Tuning a nanobody against a PIN domain protein

The target, a PIN domain-containing protein from Paenibacillaceae: MTRNHSGYLFDSNIVIAILDNDHAAVKLVRQAQEEQRRIFFSTITECEVLSGVKHNQFLIAERLFSPRHMIHVDSAVSRKAASMQSEQRSKGRKIKTPDALIIATASTANLVLVSRDSDMNFVTNEYGMTLLKI

The starting binder, a nanobody of 121 residues: QVQLVESGGGLVQAGDSLRLSCAASGLTYSIYYLGWFRQAPGREREFVASIFLILGDTYGTDSVKGRFAISRDNAKNTMYLQMNSLKPEDTAVYYCAALRGSRNLRRYDYWGQGTQVTVSS

A model of the two together, with the target as the first chain:
């Protein structure tokens, strides 16, 4: 068929895994290219990763975060993140603001959220999102 | 064992086109870049173009922008360099190279034997 699959939004732990040459993370990237899936990152992820990268990883991290792969946080994403945080707090789940913004980015852009964080399983059941854990 | 074998070089006239191929085998997931370099006699080897394998983005040096295009066959481990509007200044041995993801972009780890491109005026 002529349509591509949904794109991926990688969170910080996946990007860190790529920088560390983690086999599962790099394999997923290679498979995404074979399936013609686009890979995106939030500017939140850019901040989190760049603040912690080693000197020898900085150039690769900058290449990963090239503008065509970046999704900025706008007011619509921020409002969605706030709504999710409020709803989850009433259920006893505290979502950190960076995570809420990343989740809301994936929801708003109809992207598959890719993460290693087990605390994100609720997004599938409660918000109808697609979560790919590796 | 990363192995890189270039082909497609030859003698052409200025203004002609030529396509170089790099057959790559033994590429591991640790290889993040494939690239083309060239070296003219008496000159230092210089970067021509590369593909960042993680995201598929391509990069090329200014002197070849608009004339050379790097690409990769997704089903094969083969990289191409399409060279259009060739000039005598493009005369060089062209090398295919591969770089591991933990390295900066200055030194590629694996190199092919090279293929000669000669552009006559």
């Amino acid at each position: 068929m002529t349509r591509n699959h949904s794109g991926y939004l990688f969170d910080s732990n996946i990007v860190i895994a790529i920088l560390d040459n983690d086999h599962a993370a790099v394999k997923l990237v290679r498979q995404a290219q074979e399936e013609q899936r686009r890979i995106f990152f939030s500017t939140i992820t850019e901040c989190e990763v760049l603040s912690g990268v080693k000197h020898n990883q900085f150039l690769i991290a900058e290449r990963l975060f090239s503008p065509r792969h970046m999704i900025h946080v706008d007011s619509a994403v921020s409002r969605k993140a706030a709504s999710m945080q409020s709803e989850q707090r009433s259920k006893g789940r505290k979502i950190k603001t960076p995570d809420a913004l990343i989740i809301a980015t994936a929801s708003t852009a109809n992207l598959v959220l890719v993460s290693r964080d087990s605390d994100m399983n609720f997004v599938t059941n409660e918000y109808g999102m697609t979560l790919l854990k590796i | 064992q990363v192995q890189l074998v270039e082909s497609g070089g030859g003698l052409v006239q200025a203004g002609d086109s030529l396509r170089l191929s790099c057959a790559a085998s033994g590429l591991t997931y640790s290889i993040y870049y494939l690239g083309w370099f060239r070296q003219a006699p008496g000159r230092e080897r210089e970067f021509v173009a590369s593909i960042f394998l993680i995201l598929g983005d391509t990069y090329g040096t200014d002197s070849v922008k608009g004339r050379f295009a790097i690409s990769r066959d997704n089903a094969k481990n083969t990289m191409y360099l399409q060279m259009n509007s060739l000039k005598p200044e493009d005369t060089a041995v062209y090398y295919c190279a591969a770089l591991r993801g933990s390295r900066n972009l200055r030194r590629y780890d694996y190199w092919g034997q090279g293929t000669q491109v000669t552009v006559s005026s």

The site is mostly helical. On the target, Ile18, Val26, Val29, Ile60 and Leu64 offer nonpolar surface, as do Ile39 and Phe41 on strands, while Arg30, Gln33, Arg63, Arg68 and His69 supply polar groups. The nanobody initially engages mainly through its CDR1 and CDR2 loops. Numbering is sequential along each chain and follows no antibody scheme.

All structures and binding outcomes here are computed predictions, not measurements. Each step mutates the reference, meaning the best binder so far, which stays in place unless a variant beats it.

1. Problem: Binder Phe52 rests against target Arg63 and Leu64, Thr28 grazes target Arg30, and Arg103 has no steady partner. Would T28G+F52W+R103P bind better or worse than the reference? Solution: Far worse, by prediction. No reliable pose emerges. A larger ring or altered backbone flexibility could be responsible, but the mutations cannot be separated.

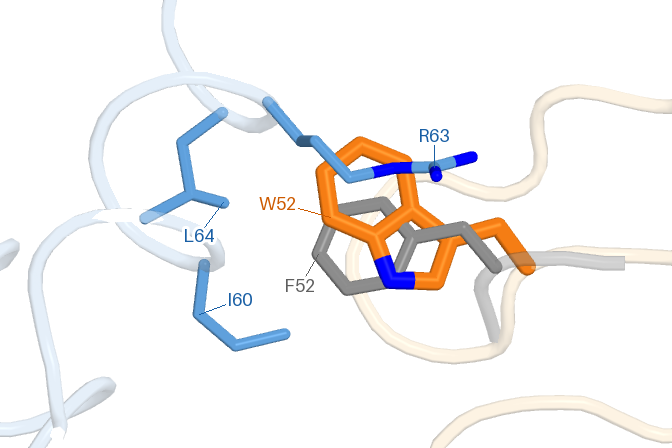
F52W near target Ile60, Arg63 and Leu64, with the old side chain gray, the new one orange and target residues blue. In every panel, a dashed line is a polar contact in that particular model; the description keeps to bonds found in a majority of the models.

2. Problem: Binder Ser30 lightly touches target Asn21, and Tyr33 brushes target Ile60 and Arg63. Following S30P+Y33L, how does binding compare? Solution: It is predicted to be worse, and the binder cannot be placed confidently. Proline may constrain CDR1, or the aromatic ring may be missed.

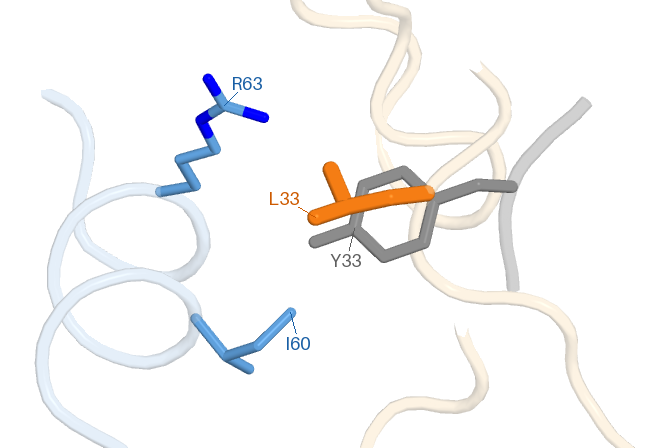
Y33L with target Ile60 and Arg63.

3. Problem: Binder Tyr32 hydrogen-bonds to target Asn21 and the Ile18 backbone and lies against Val26. Binder Leu105 just reaches target Arg63. What does Y32F+L105E do to the strength of the complex? Solution: It is predicted to weaken it. With no trustworthy pose, either the lost hydroxyl or the new charge could be the cause.

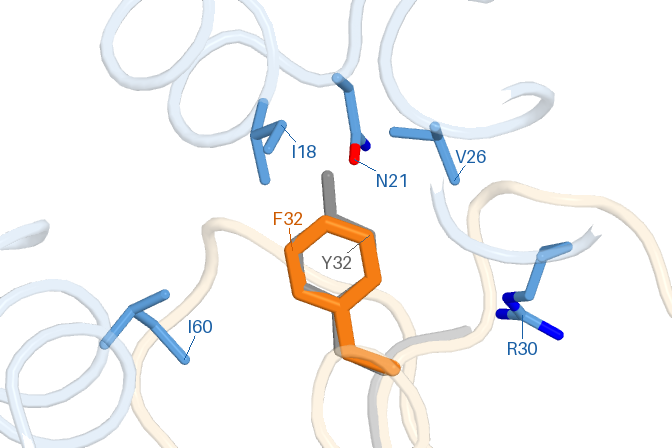
Y32F with target Ile18, Asn21, Val26, Arg30 and Ile60.

4. Problem: Binder Leu53 and Ile54 both make backbone hydrogen bonds to target Gln33, and Ile54 nestles against target Val29 and Leu64. Claim: L53Y+I54D is a better binder. Agree or disagree? Solution: Disagree; predicted binding is far worse, with no dependable pose. Burying aspartate among nonpolar groups is probably costly, though the tyrosine may contribute.

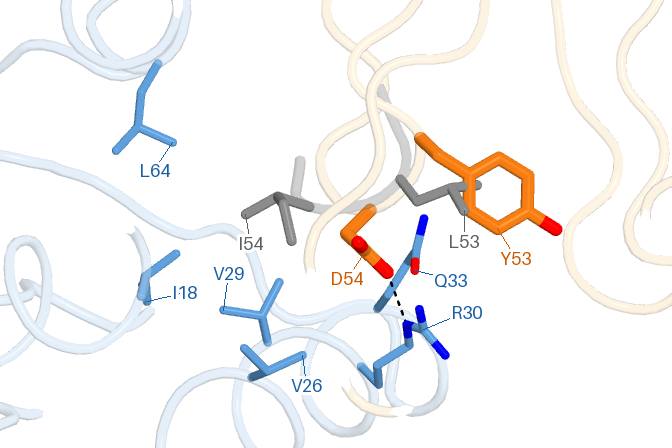
I54D and L53Y with target Ile18, Val26, Val29, Arg30, Gln33 and Leu64.

5. Problem: Binder Arg103, in CDR3, holds no steady target contact. Classify the effect of R103T on binding as increased, decreased or unchanged. Solution: Increased, as modelled, so this becomes the reference. Threonine finds no steady partner either, leaving the gain unexplained by contacts. Removing positive charge near an arginine-rich site might help.

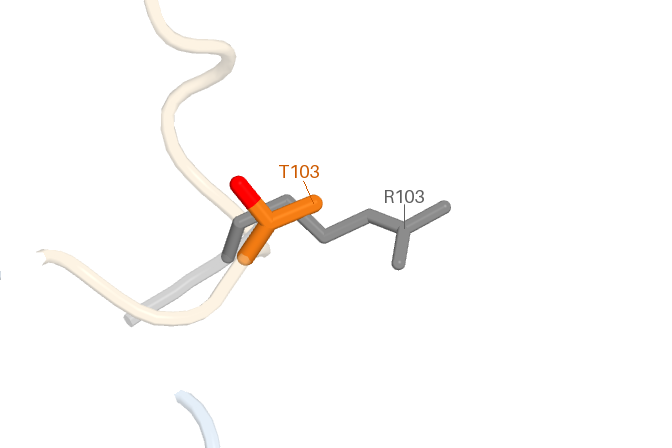
R103T, with no target residue close enough to draw.

6. Problem: Binder Tyr33 now leans on target Ile60, and Ser102 grazes target Asn56. Would Y33F+S102A bind better or worse than the reference? Solution: Better, by prediction, and both mutations carry forward. Binder Phe33 and Ala102 both meet target Ile60, while binder Tyr29 and Leu53 gain contacts with target Arg30. Shedding hydroxyls plausibly suits this greasy patch, though neither mutation is tested alone.

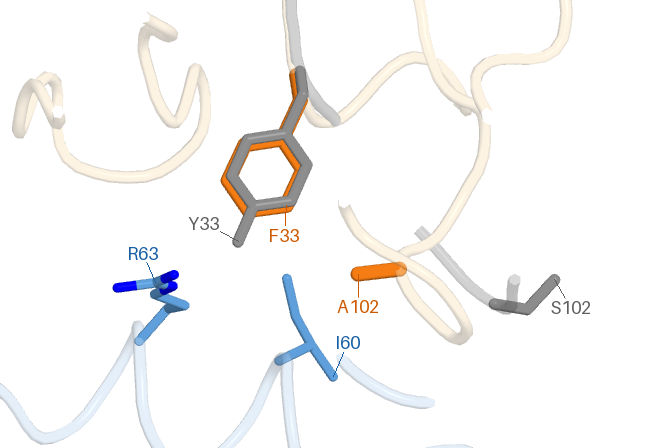
Y33F and S102A with target Ile60 and Arg63.

7. Problem: Binder Tyr32 hydrogen-bonds to target Ile18 and Asn21 and touches Val26 and Ile60. Binder Asn104 has no steady partner, and Leu105 sits on target Leu59. Following Y32F+N104D+L105I, how does binding compare? Solution: It is predicted to be better, making this the reference. Binder Phe32 gives up the hydrogen bonds and settles against target Ile18 and Val26. Binder Ile105 spans target Leu59 and Ile60, Asp104 skims target Asn56, and Ala102 reaches target Leu19. Improved nonpolar packing may explain the shared gain. The hydroxyl is dispensable here, which casts suspicion on L105E in step 3, although the backgrounds differ.

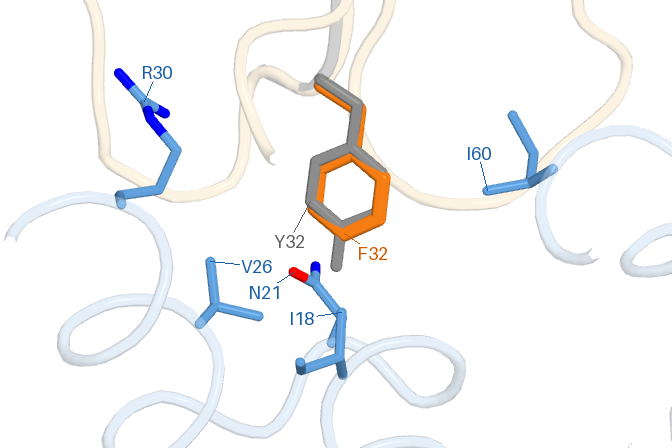
Y32F among target Ile18, Asn21, Val26, Arg30 and Ile60.

8. Problem: Binder Ile54 fits against target Val29, Arg30 and Leu64. What does I54F do to the strength of the complex? Solution: It greatly weakens the predicted complex. The ring reaches target Ile18 and Phe41 as well as Val29 and Leu64, and its backbone bonds to Gln33. However, it leaves target Arg30, as does the backbone hydrogen bond from binder Leu53. The pocket seems sensitive to shape, so touching more residues need not help.

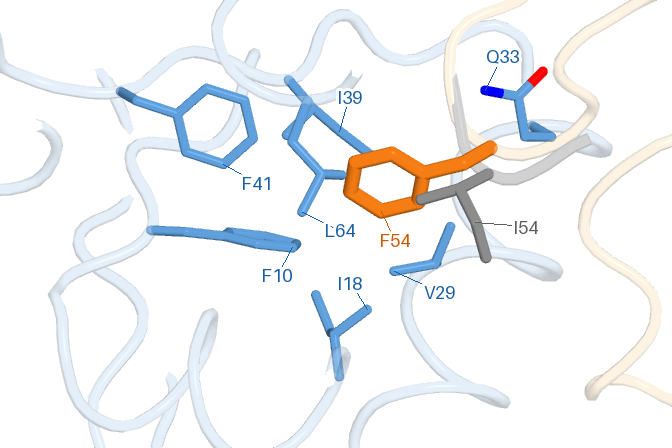
I54F with target Phe10, Ile18, Val29, Gln33, Ile39, Phe41 and Leu64.

9. Problem: Binder Tyr29 lies along target Lys27, Arg30 and Gln31, hydrogen-bonding to the last two. Binder Phe32 covers target Ile18 and Val26, and Ile54 meets target Val29, Arg30 and Leu64. Claim: Y29D+F32W+I54L is a better binder. Agree or disagree? Solution: Disagree; it is expected to bind far worse. Binder Asp29 forms a salt bridge with target Arg30 but abandons Lys27 and Gln31. Binder Trp32 shifts off target Val26, and Leu54 loses target Arg30 and Leu64. The bridge apparently cannot offset the disturbed packing.

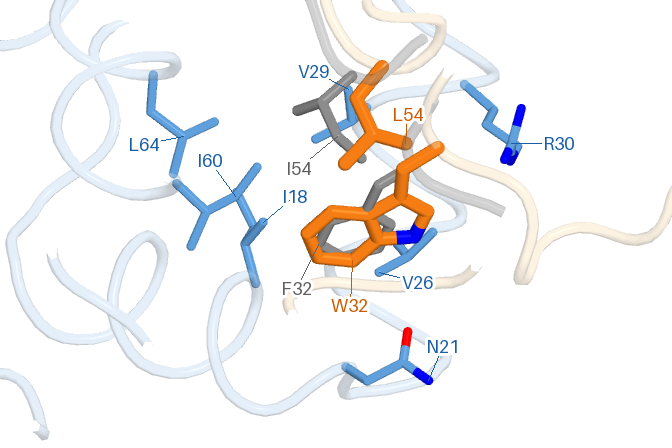
I54L and F32W with target Ile18, Asn21, Val26, Val29, Arg30, Ile60 and Leu64.

10. Problem: Binder Leu55 touches target Ile39, Phe41, Leu64 and His69, while Arg100 has no steady partner. Classify the effect of L55V+R100E on binding as increased, decreased or unchanged. Solution: Increased, in the prediction, and this becomes the reference. Binder Val55 keeps only target Phe41 and His69, and Glu100 has no steady contact. Binder Leu53 loses its backbone bond to target Arg30, but Thr28 gains one, and framework Arg72 forms a salt bridge with target Glu34. A small reseating or the lower positive charge could be responsible.

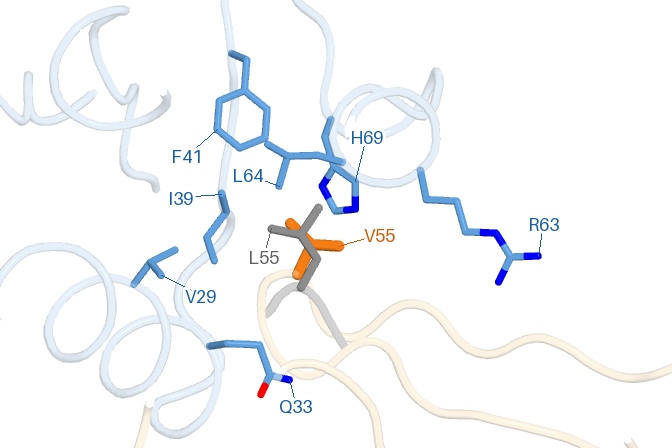
L55V with target Val29, Gln33, Ile39, Phe41, Arg63, Leu64 and His69.

11. Problem: Binder Leu99 makes no lasting target contact. Would L99K bind better or worse than the reference? Solution: Neither; the prediction is about the same, so leucine stays. Lysine grazes target Ile60, which binder Ala102 leaves, while binder Thr103 picks up target Asn56 and Gln57. These exchanges may cancel out.

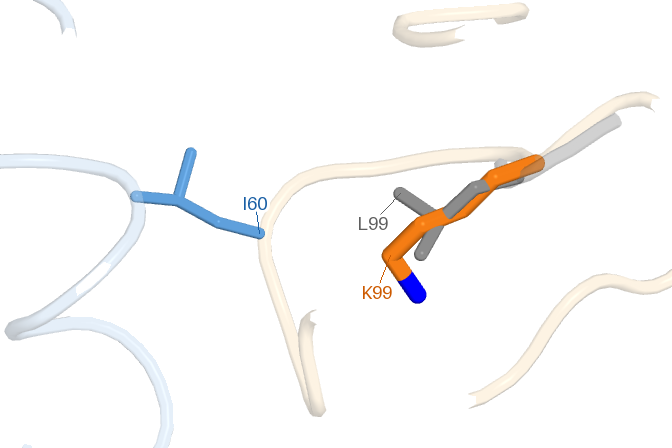
L99K with target Ile60.

12. Problem: Binder Tyr29 engages target Lys27, Arg30 and Gln31, and Thr103 brushes target Asn56 and Ile60. Following Y29S+T103Y, how does binding compare? Solution: It is predicted to be far worse. Binder Ser29 touches only target Val26, and Tyr103 makes a backbone hydrogen bond to target Asn56. The salt bridge to target Glu34 disappears. Losing the broad contact at position 29 is a likely, though unisolated, cause.

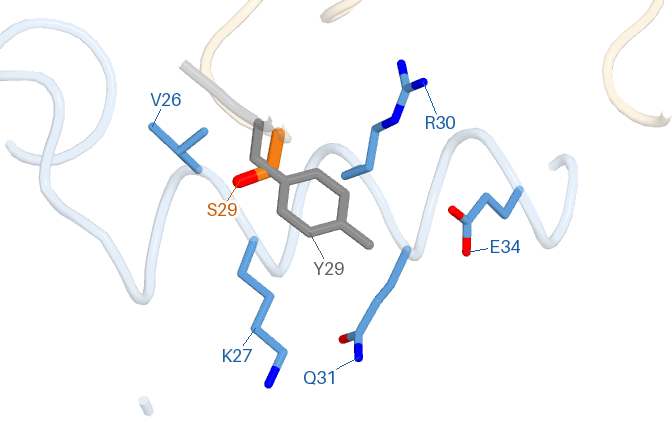
Y29S with target Val26, Lys27, Arg30, Gln31 and Glu34.

13. Problem: Binder Tyr29 hydrogen-bonds to target Arg30 and Gln31, and Ser30 skims target Asn21, Val26 and Arg30. What does Y29F+S30P do to the strength of the complex? Solution: It weakens it greatly, as computed. Binder Phe29 moves to target Asn21 and Pro30 onto target Val26, while binder Thr28 and Ile31 lose their backbone bonds to target Arg30. CDR1 appears displaced, whether by the missing hydroxyl or the rigid proline.

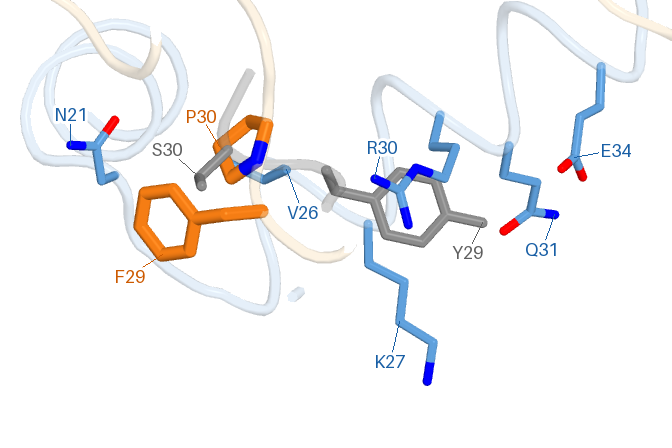
Y29F and S30P with target Asn21, Val26, Lys27, Arg30, Gln31 and Glu34.

14. Problem: Binder Asp57 hydrogen-bonds to target Ser66 and His69 and pairs with Arg68. Binder Tyr29 holds target Lys27, Arg30 and Gln31, and Ile54 meets target Val29, Arg30 and Leu64. Claim: Y29F+I54L+D57S is a better binder. Agree or disagree? Solution: Disagree; predicted binding is far worse, and no convincing pose forms. Three well-connected residues change together, so their shares are unknown.

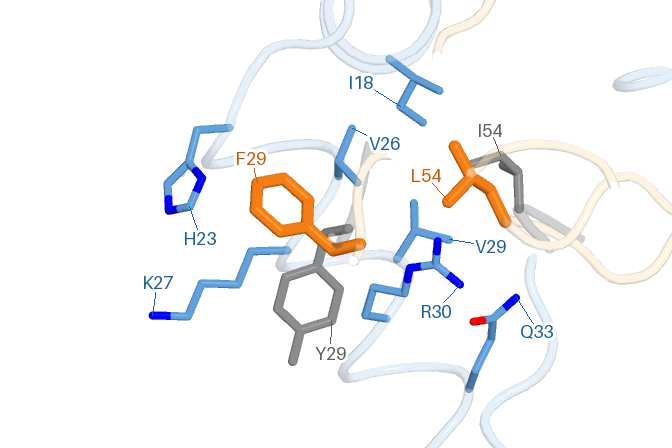
Y29F and I54L with target Ile18, His23, Val26, Lys27, Val29, Arg30 and Gln33.

15. Problem: Binder Phe52 presses on target Ile60, Arg63 and Leu64, and Ser30 lightly meets target Asn21, Val26 and Arg30. Classify the effect of S30N+F52W on binding as increased, decreased or unchanged. Solution: Sharply decreased, as modelled. Binder Trp52 loses target Ile60, Asn30 makes only glancing contact, and Tyr29 slides from target Lys27 and Arg30 toward His23 and Val26. Tryptophan may be too bulky, consistent with step 1, though it is never tested alone.

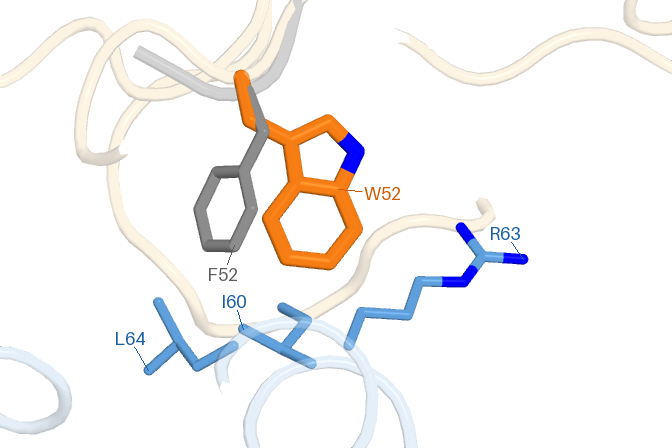
F52W with target Ile60, Arg63 and Leu64.

16. Problem: Binder Arg107 has no steady target partner. Would R107E bind better or worse than the reference? Solution: Neither; predicted binding is about the same, and arginine stays. Glutamate also finds no partner, suggesting that removing positive charge does not help everywhere.

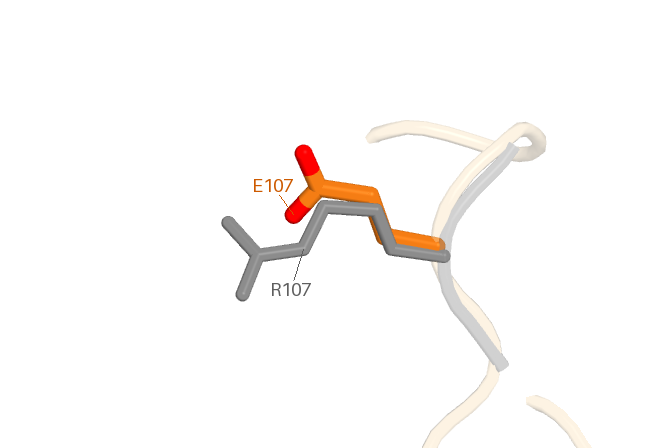
R107E, with no target residue near enough to draw.

17. Problem: Binder Gly56 grazes target Gln33, and Asp57 bonds to target Ser66, Arg68 and His69. Following G56R+D57N, how does binding compare? Solution: It is predicted to be far worse. Binder Arg56 lies against target Gln33, but Asn57 loses all three partners and merely brushes target Arg63. Binder Tyr29 also releases target Gln31. The missing negative charge probably matters, though replacing glycine could also strain the loop.

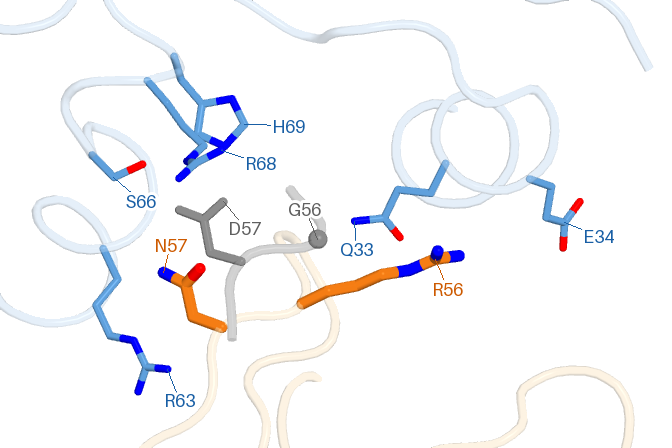
D57N and G56R with target Gln33, Glu34, Arg63, Ser66, Arg68 and His69.

The best design comes from step 10 and carries Y32F+Y33F+L55V+R100E+S102A+R103T+N104D+L105I. It is predicted to bind far better than the start, with a confidently modelled interface.

Final sequence: QVQLVESGGGLVQAGDSLRLSCAASGLTYSIFFLGWFRQAPGREREFVASIFLIVGDTYGTDSVKGRFAISRDNAKNTMYLQMNSLKPEDTAVYYCAALEGATDIRRYDYWGQGTQVTVSS

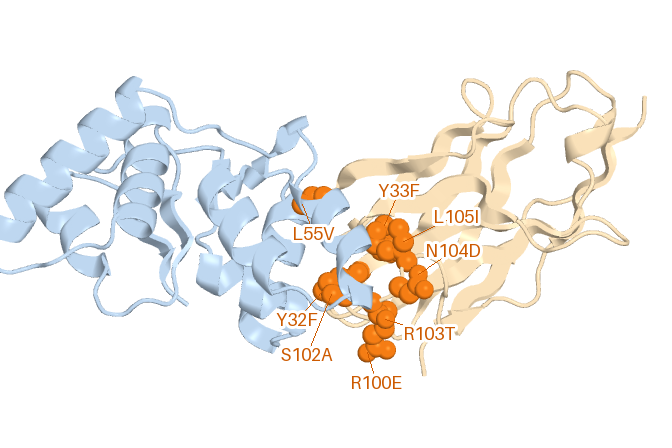
The final complex, with the target pale blue, the binder pale orange and side chains that differ from the start as orange spheres.

The predictions favor a closely fitted nonpolar center. Binder Ile54 sits against target Val29 and Leu64, Phe52 against target Ile60, Arg63 and Leu64, Phe32 against target Ile18 and Val26, and Val55 against target Phe41 and His69. Binder Phe33, Ala102 and Ile105 gather around target Ile60. At the edges, the favored design keeps binder Tyr29 along target Lys27, Arg30 and Gln31, CDR1 backbone bonds to target Arg30, and an acidic binder Asp57 facing target Ser66, Arg68 and His69. Replacing the arginines at binder positions 100 and 103 accompanies predicted gains, for uncertain reasons.

The predictions disfavor phenylalanine at binder position 54 most directly. With the caveat that these mutations come in combinations, they also argue against aspartate or leucine there, tryptophan at 32 or 52, proline at 30, glutamate at 105, and replacing binder Tyr29 or Asp57.